Designing a minibinder against a cyanobacterial Fis family regulator

The target was a Fis family transcriptional regulator from Cyanophyceae.

Target sequence: MSPSSQFEVKFTLAIHNLPEASKQEAEAKAKEAYVMTLLRQGSISTGKAASLLEISRLEILSLMGQYNISVFPEQTQEELAQEVAETLQVLETYNP

Starting binder sequence: SSSSSSSIIEKIAIALLIIIITMMVFEKLKKLLEKEEEGEEEEEIEKVKEEIESLLSLLPKRRQRRIRKGINQLFDDDDDDDDD

Backbone model:
């Protein structure tokens, strides 16, 4: 356990007469967005994001889909083209 | 038809196959996690792992490495649990 590496995220809002259910829902969504932002930046792993949100690995995959975050390392169009070219080179050795 | 056009079509087909197989790996990974959550027998879980390996073997080695890195991130060993 590394207590010196923990930090607290807090913000104060001047809102009156807010139902408790509304506060809890909003807080949950705020925490979700914060963690998913860190994941998108690459600051935390997918498994850490799931742990921080207290959800399963299956649930974090679904959430990543909603946020358009790729589970596999993102690939540029040029990287895909390189993989295709490498495949074609192998095939061309058998089809001169 | 021209050999240039044929080469372009071949490149597109290979790119689509790589993408499709990658998507199939992702779907099998979800199935693996579903089976683990459902408490399925180890034999059933191992069968899905074998299917993932079979699909991965169809991809270029660089792609396999990229996919394994993503899977490792999902199962990160350095994860700080809310233990204790």
């Amino acid at each position: 356990m590394s207590p010196s590496s923990q930090f607290e995220v807090k913000f104060t809002l001047a809102i009156h007469n807010l139902p408790e259910a509304s506060k809890q829902e909003a807080e949950a969504k705020a925490k979700e967005a914060y963690v998913m932002t860190l994941l998108r930046q690459g600051s935390i792993s997918t498994g850490k994001a799931a742990s921080l949100l207290e959800i399963s690995r299956l649930e974090i995959l679904s959430l990543m889909g909603q946020y358009n975050i790729s589970v596999f390392p993102e690939q540029t169009q040029e990287e895909l083209a390189q993989e295709v070219a490498e495949t074609l080179q192998v095939l061309e050795t058998y089809n001169p | 038809s021209s050999s240039s056009s044929s080469s372009i079509i071949e490149k597109i087909a290979i790119a689509l196959l790589i993408i499709i197989i990658t998507m199939m790996v992702f779907e099998k990974l979800k199935k693996l996690l579903e089976k683990e959550e459902e408490g399925e027998e180890e034999e059933e879980i191992e069968k899905v792992k074998e299917e993932i390996e079979s699909l991965l073997s169809l991809l270029p080695k660089r792609r396999q490495r990229r996919i394994r890195k993503g899977i490792n991130q999902l199962f990160d060993d350095d994860d700080d649990d809310d233990d204790d």

All structures and effects of sequence changes described here were predicted by computer, not measured.

The first variant combined E10L, A15F, F26I and R66N. In the binder's first helix, Glu10 touched the target's Leu88, Ala15 its Leu80, and Phe26 its Leu61, Val71 and Phe72; third-helix Arg66 touched its Pro73. After these substitutions, the binder was predicted to bind more loosely. Ile26 kept only the target's Phe72, and Asn66 merely grazed the target, so shorter side chains may have left gaps.

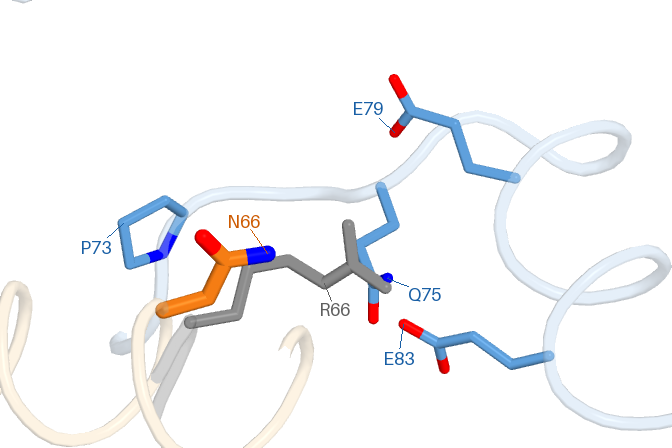
R66N near target Pro73 and Gln75, with the old side chain gray, the new one orange and target residues blue. Only one of the repeated predictions is pictured each time, with dashes for its possible hydrogen bonds; the text follows the consensus of the predictions, so the two can differ.

R66L, I67F, Q73S and F75L all fell in the third helix, where the original residues met the target's Pro73, Phe72, Ser45 and Gly47, and Arg57, respectively. This variant was expected to leave the binder much less able to bind. Ser73 gained hydrogen bonds to the target's Thr46, but Leu75 hardly reached its Arg57, and several first-helix contacts vanished. Lost packing perhaps outweighed the new bonds.

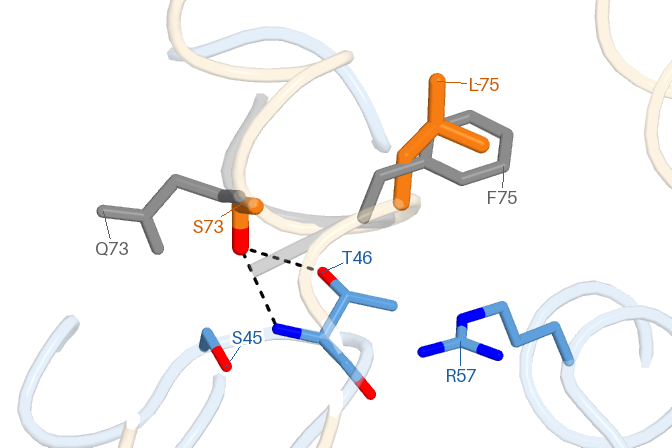
Q73S and F75L beside target Ser45, Thr46 and Arg57.

Next came L33V and R63V, with D79Q and D82E in the tail, which had no steady contacts there. Binder Leu33 lay against the target's Arg57, Leu58 and Leu61, while Arg63 hydrogen-bonded to its Gln75 and formed a salt bridge with its Glu83. Predicted binding underperformed the best design so far, still the starting sequence. Val33 kept the same partners, whereas Val63 could form neither polar link, a possible cost.

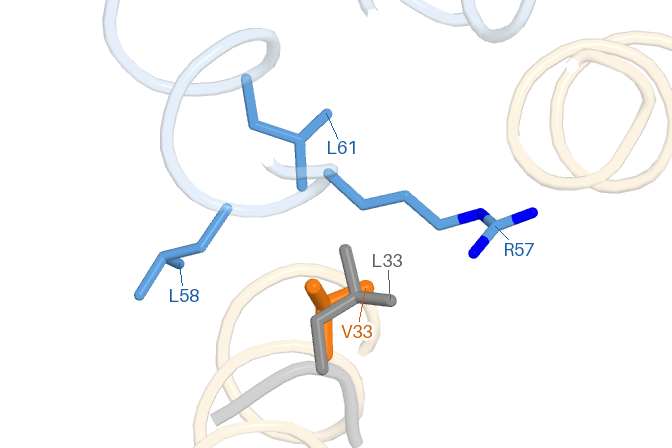
L33V beside target Arg57, Leu58 and Leu61.

Another variant carried I14V, R63E, Q73T and L74V. Binder Ile14 touched the target's Val84, Thr87 and Leu88, and Leu74 its Thr46, Arg57 and Leu61; Arg63 and Gln73 had the contacts already described. The binder was predicted to bind about as before, and the substitutions were not kept. Both valines retained most partners, and Thr73 bonded to the target's Thr46. Glu63 faced a like charge in the target's Glu83 but still bonded to its Gln75, while binder Arg62 took up the salt bridge, perhaps compensating.

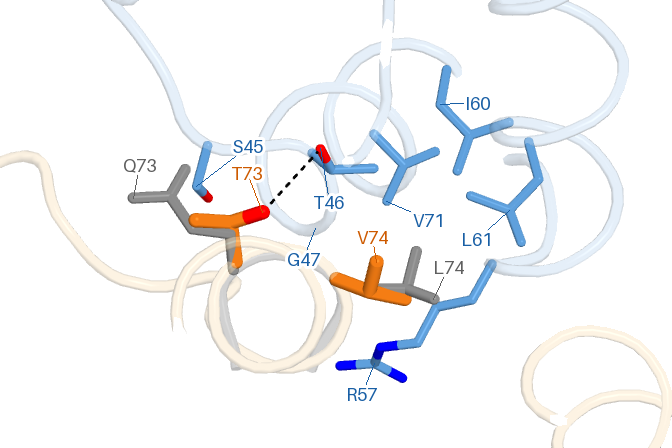
L74V and Q73T near target Thr46, Gly47, Arg57 and Leu61.

I14A, F26L, R62M and L74Y altered three hydrophobic contact residues and binder Arg62, which paired with the target's Glu86. The variant was expected to be far less able to bind. No reliable bound arrangement emerged, so contacts could not explain the result, though tyrosine may have been too bulky at position 74.

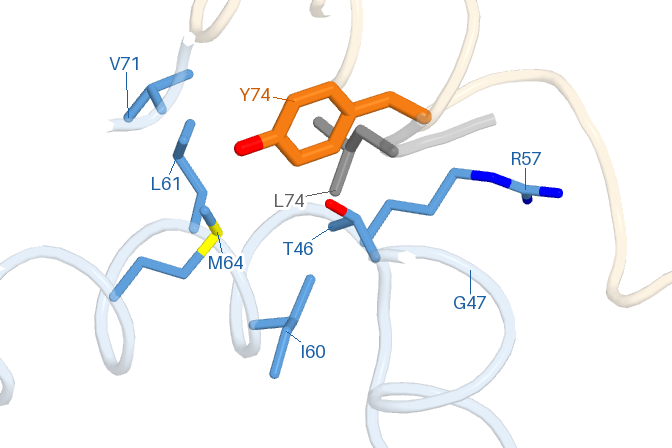
L74Y near target Thr46, Arg57 and Leu61.

K11M, E37R, I67V and F75T followed. Binder Lys11 rested on the target's Val84 and Leu88, Glu37 hydrogen-bonded to its Ser56, Ile67 touched its Phe72, and Phe75 its Arg57. Predicted binding fell far below the best design so far. Met11 lost the target's Leu88, Arg37 lost the hydrogen bond, and Thr75 only brushed Arg57. An aromatic ring offers arginine a broad surface that threonine cannot, which may have contributed.

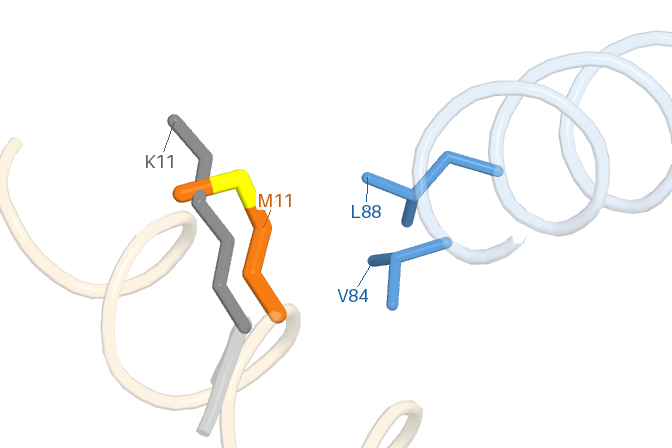
K11M beside target Val84 and Leu88.

The next set was F26D, E34K, R62H and K69M. Besides the contacts of Phe26 and Arg62, binder Glu34 leaned on the target's Leu58, while Lys69 had no steady partner. Afterward, the binder was predicted to bind much more loosely. Asp26 retained only the target's Phe72, and the other new residues scarcely touched the target. A charge against that hydrophobic patch was plausibly costly.

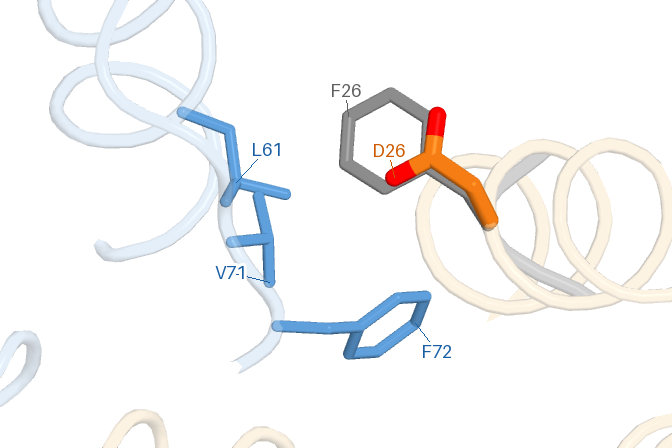
F26D beside target Leu61, Val71 and Phe72.

A15D, F26H, K30A and R62E replaced binder residues touching the target's Leu80, the patch around its Phe72, its Leu58 and its Glu86, respectively. This variant was expected to leave the binder much less able to bind. The complex could not be modelled with confidence, though more polar residues facing hydrophobic surfaces offered one possible explanation.

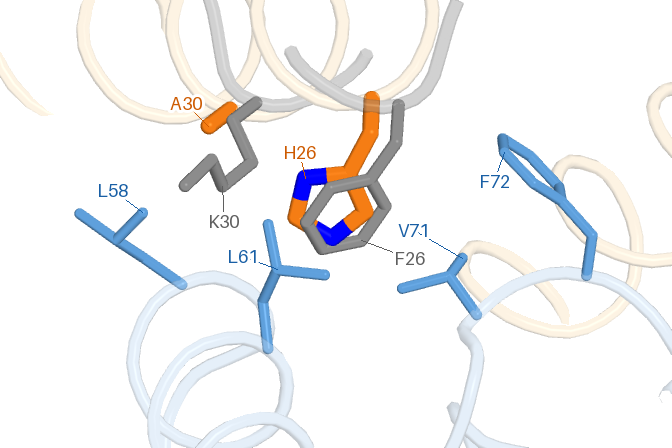
F26H and K30A near target Leu58, Leu61, Val71 and Phe72.

K11Q, L29Y, G70D and D79P came next. Binder Lys11 met the target's Val84 and Leu88, Leu29 its Phe72, and Gly70 grazed its Val71 and Phe72; Asp79 had no steady contact. Predicted binding greatly underperformed the best design so far. Without a dependable structure the cause stayed open, but added bulk or charge may have crowded the target's Phe72.

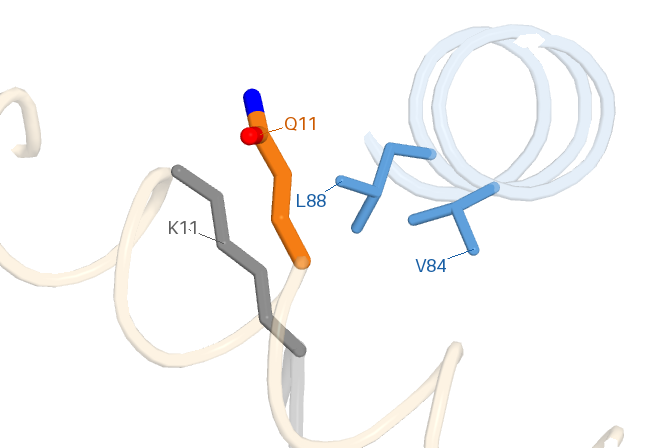
K11Q beside target Val84 and Leu88.

K11L and I14Y changed binder residues facing the target's Val84 and Leu88, while K69R and D80E changed residues without steady partners. The binder was predicted to bind more loosely. Leu11 kept only the target's Leu88 and Tyr14 only its Val84, suggesting that greater hydrophobicity or size did not ensure a fit.

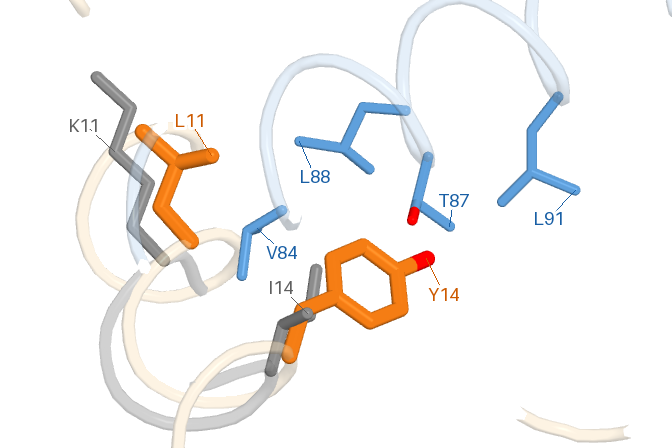
I14Y and K11L beside target Val84, Thr87 and Leu88.

Another variant combined S2N, R62D, Q73D and F75Y. Binder Ser2 had no steady contact, Arg62 paired with the target's Glu86, Gln73 met its Ser45 and Gly47, and Phe75 its Arg57. The variant was expected to be better able to bind and became the best design so far. Asp73 added hydrogen bonds to the target's Thr46, Tyr75 stayed on its Arg57, and binder Asp76 gained a backbone bond to its Lys48. Together these may have outweighed Asp62 losing the salt bridge and approaching the target's negative Glu83.

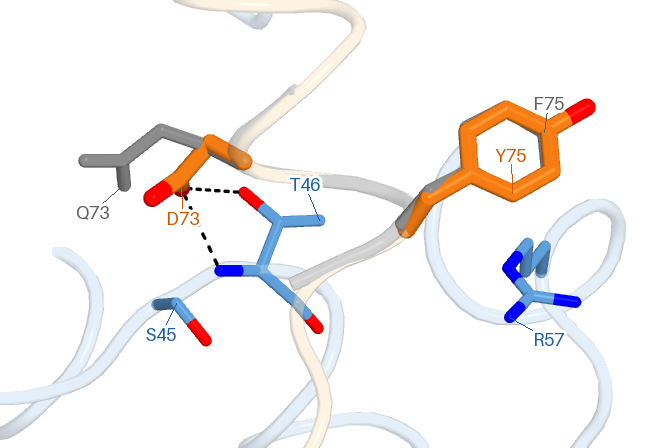
Q73D and F75Y beside target Ser45, Thr46 and Arg57.

On that design, S3L, F26Y, G70S and L74V were tried. Binder Ser3 had no steady contact, Gly70 grazed the target's Val71, and Phe26 and Leu74 both reached its Leu61, among other partners. Predicted binding outperformed the best design so far, and all four were carried forward. Tyr26 and Val74 lost the target's Leu61, but Tyr26 still covered its Val71 and Phe72. Ser70 bonded to the backbone of the target's Val71 and touched its Phe72, while Val74 and Tyr75 added backbone bonds to its Gly47 and Arg57, respectively. This richer network plausibly helped, though no single substitution could be credited.

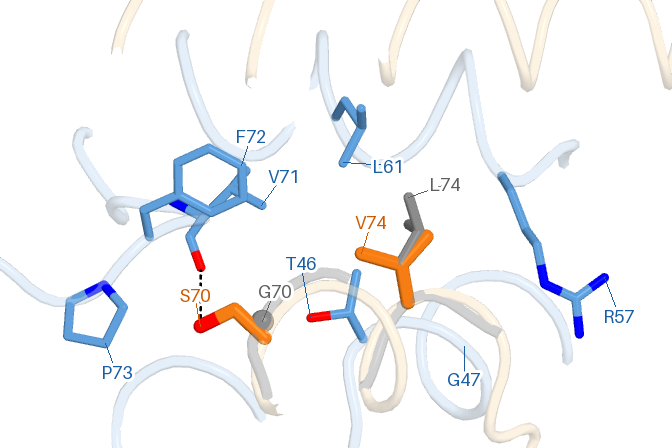
L74V and G70S near target Thr46, Gly47, Arg57, Val71 and Phe72.

Y26L, P60K, Y75M and D76E followed. They replaced both new tyrosines, the binder's loop residue Pro60, which touched the target's Glu83, and Asp76, which bonded through the backbone to its Ser45, Gly47 and Lys48. The binder was predicted to bind far more loosely. No trustworthy complex emerged, but losing both aromatic rings was a plausible cause.

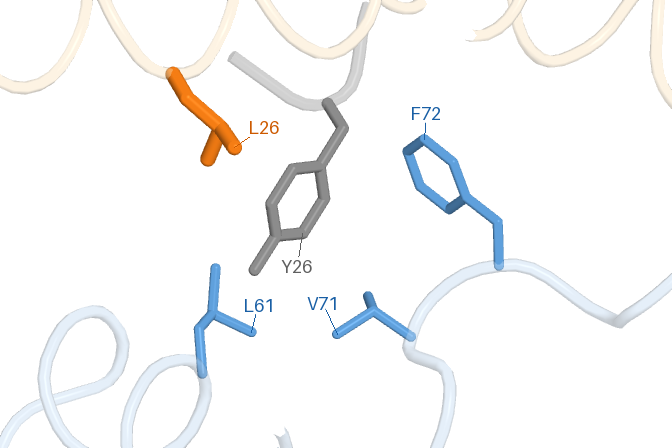
Y26L, laid onto the earlier design's pose, beside target Leu61, Val71 and Phe72.

I18V, V25T, K30Y and E34M lay along the first helix. Binder Ile18 touched the target's Leu80, Glu83 and Val84, Val25 its Phe72, and Lys30 and Glu34 its Leu58. This variant was expected to be much less able to bind. Its placement was too uncertain for contacts to explain why.

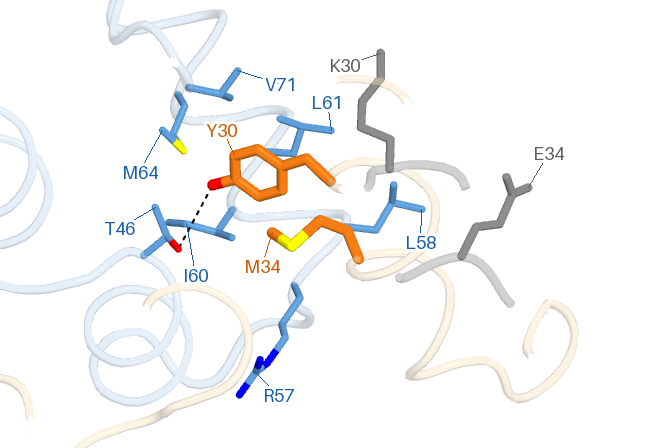
K30Y and E34M near target Arg57, Leu58 and Leu61.

I18M, E34T, R66N and D76Y revisited binder Ile18, Glu34 and Asp76, along with Arg66, which now only grazed the target's Pro73. Predicted binding fell well short of the best design so far. Asn66 touched that proline, but Met18 and Thr34 hardly met their partners, Tyr76 lost steady contact, and binder Arg63 lost its salt bridge. The interface seemed to loosen in several places at once.

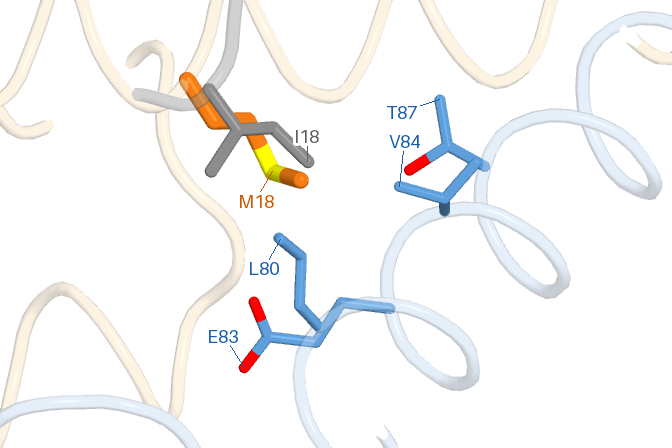
I18M beside target Leu80, Glu83 and Val84.

T22V, P60W, R63K and D77Y changed binder Thr22, against the target's Phe72, Pro60 and Arg63, against its Glu83, and Asp77, which lightly touched its Lys48 and nearby residues. The binder was predicted to bind much more loosely. No credible arrangement was found, leaving the cause unresolved, though replacing proline may have disturbed the loop.

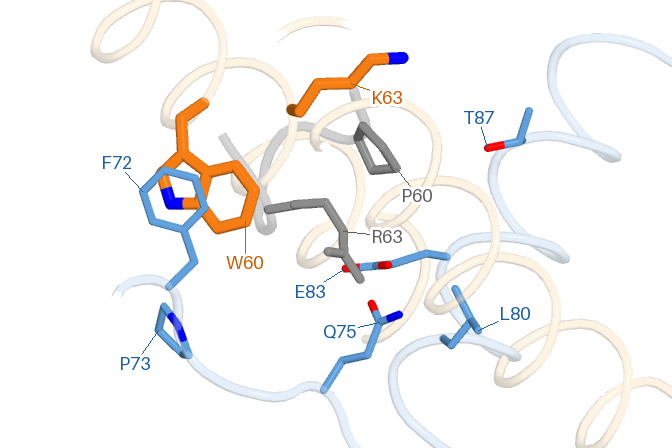
R63K and P60W, laid onto the earlier design's pose, near target Gln75 and Glu83.

The best design overall carried S2N, S3L, F26Y, R62D, G70S, Q73D, L74V and F75Y, and was predicted to bind better than the start, with a confidently modelled interface.

Final binder sequence: SNLSSSSIIEKIAIALLIIIITMMVYEKLKKLLEKEEEGEEEEEIEKVKEEIESLLSLLPKDRQRRIRKSINDVYDDDDDDDDD

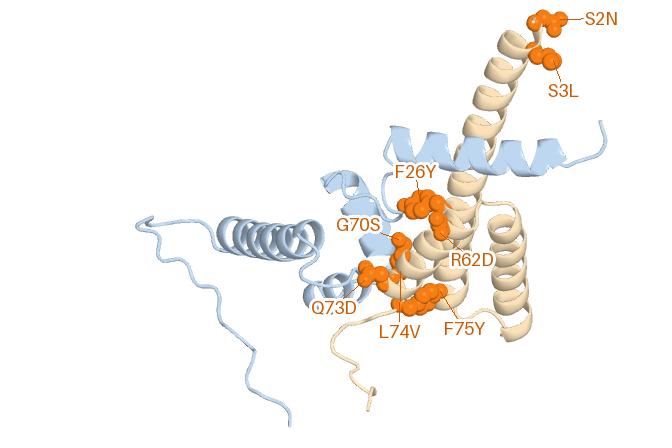
The final complex, with the target pale blue, the binder pale orange and side chains differing from the start as orange spheres.

Because substitutions came in groups, lessons about single positions remained inferences. The predictions favored a first helix that laid Lys11, Ile14, Ala15 and Ile18 against the target's Leu80, Val84 and Leu88, and Leu33 against its Leu58 and Leu61. Around the target's Phe72, they favored hydrophobic packing, with phenylalanine or tyrosine at binder position 26 and a small serine at 70. Near the target's Ser45 to Lys48 and Arg57, they favored hydrogen bonds from binder Asp73, Val74 and Asp76, with an aromatic ring at 75. Binder Arg63 suited the target's Gln75 and Glu83, although neither its salt bridge nor that of Arg62 appeared essential. The predictions argued against smaller or charged residues at binder position 26, nonaromatic residues at 75, tyrosine at 14 or 74, and replacing Pro60 or Asp76.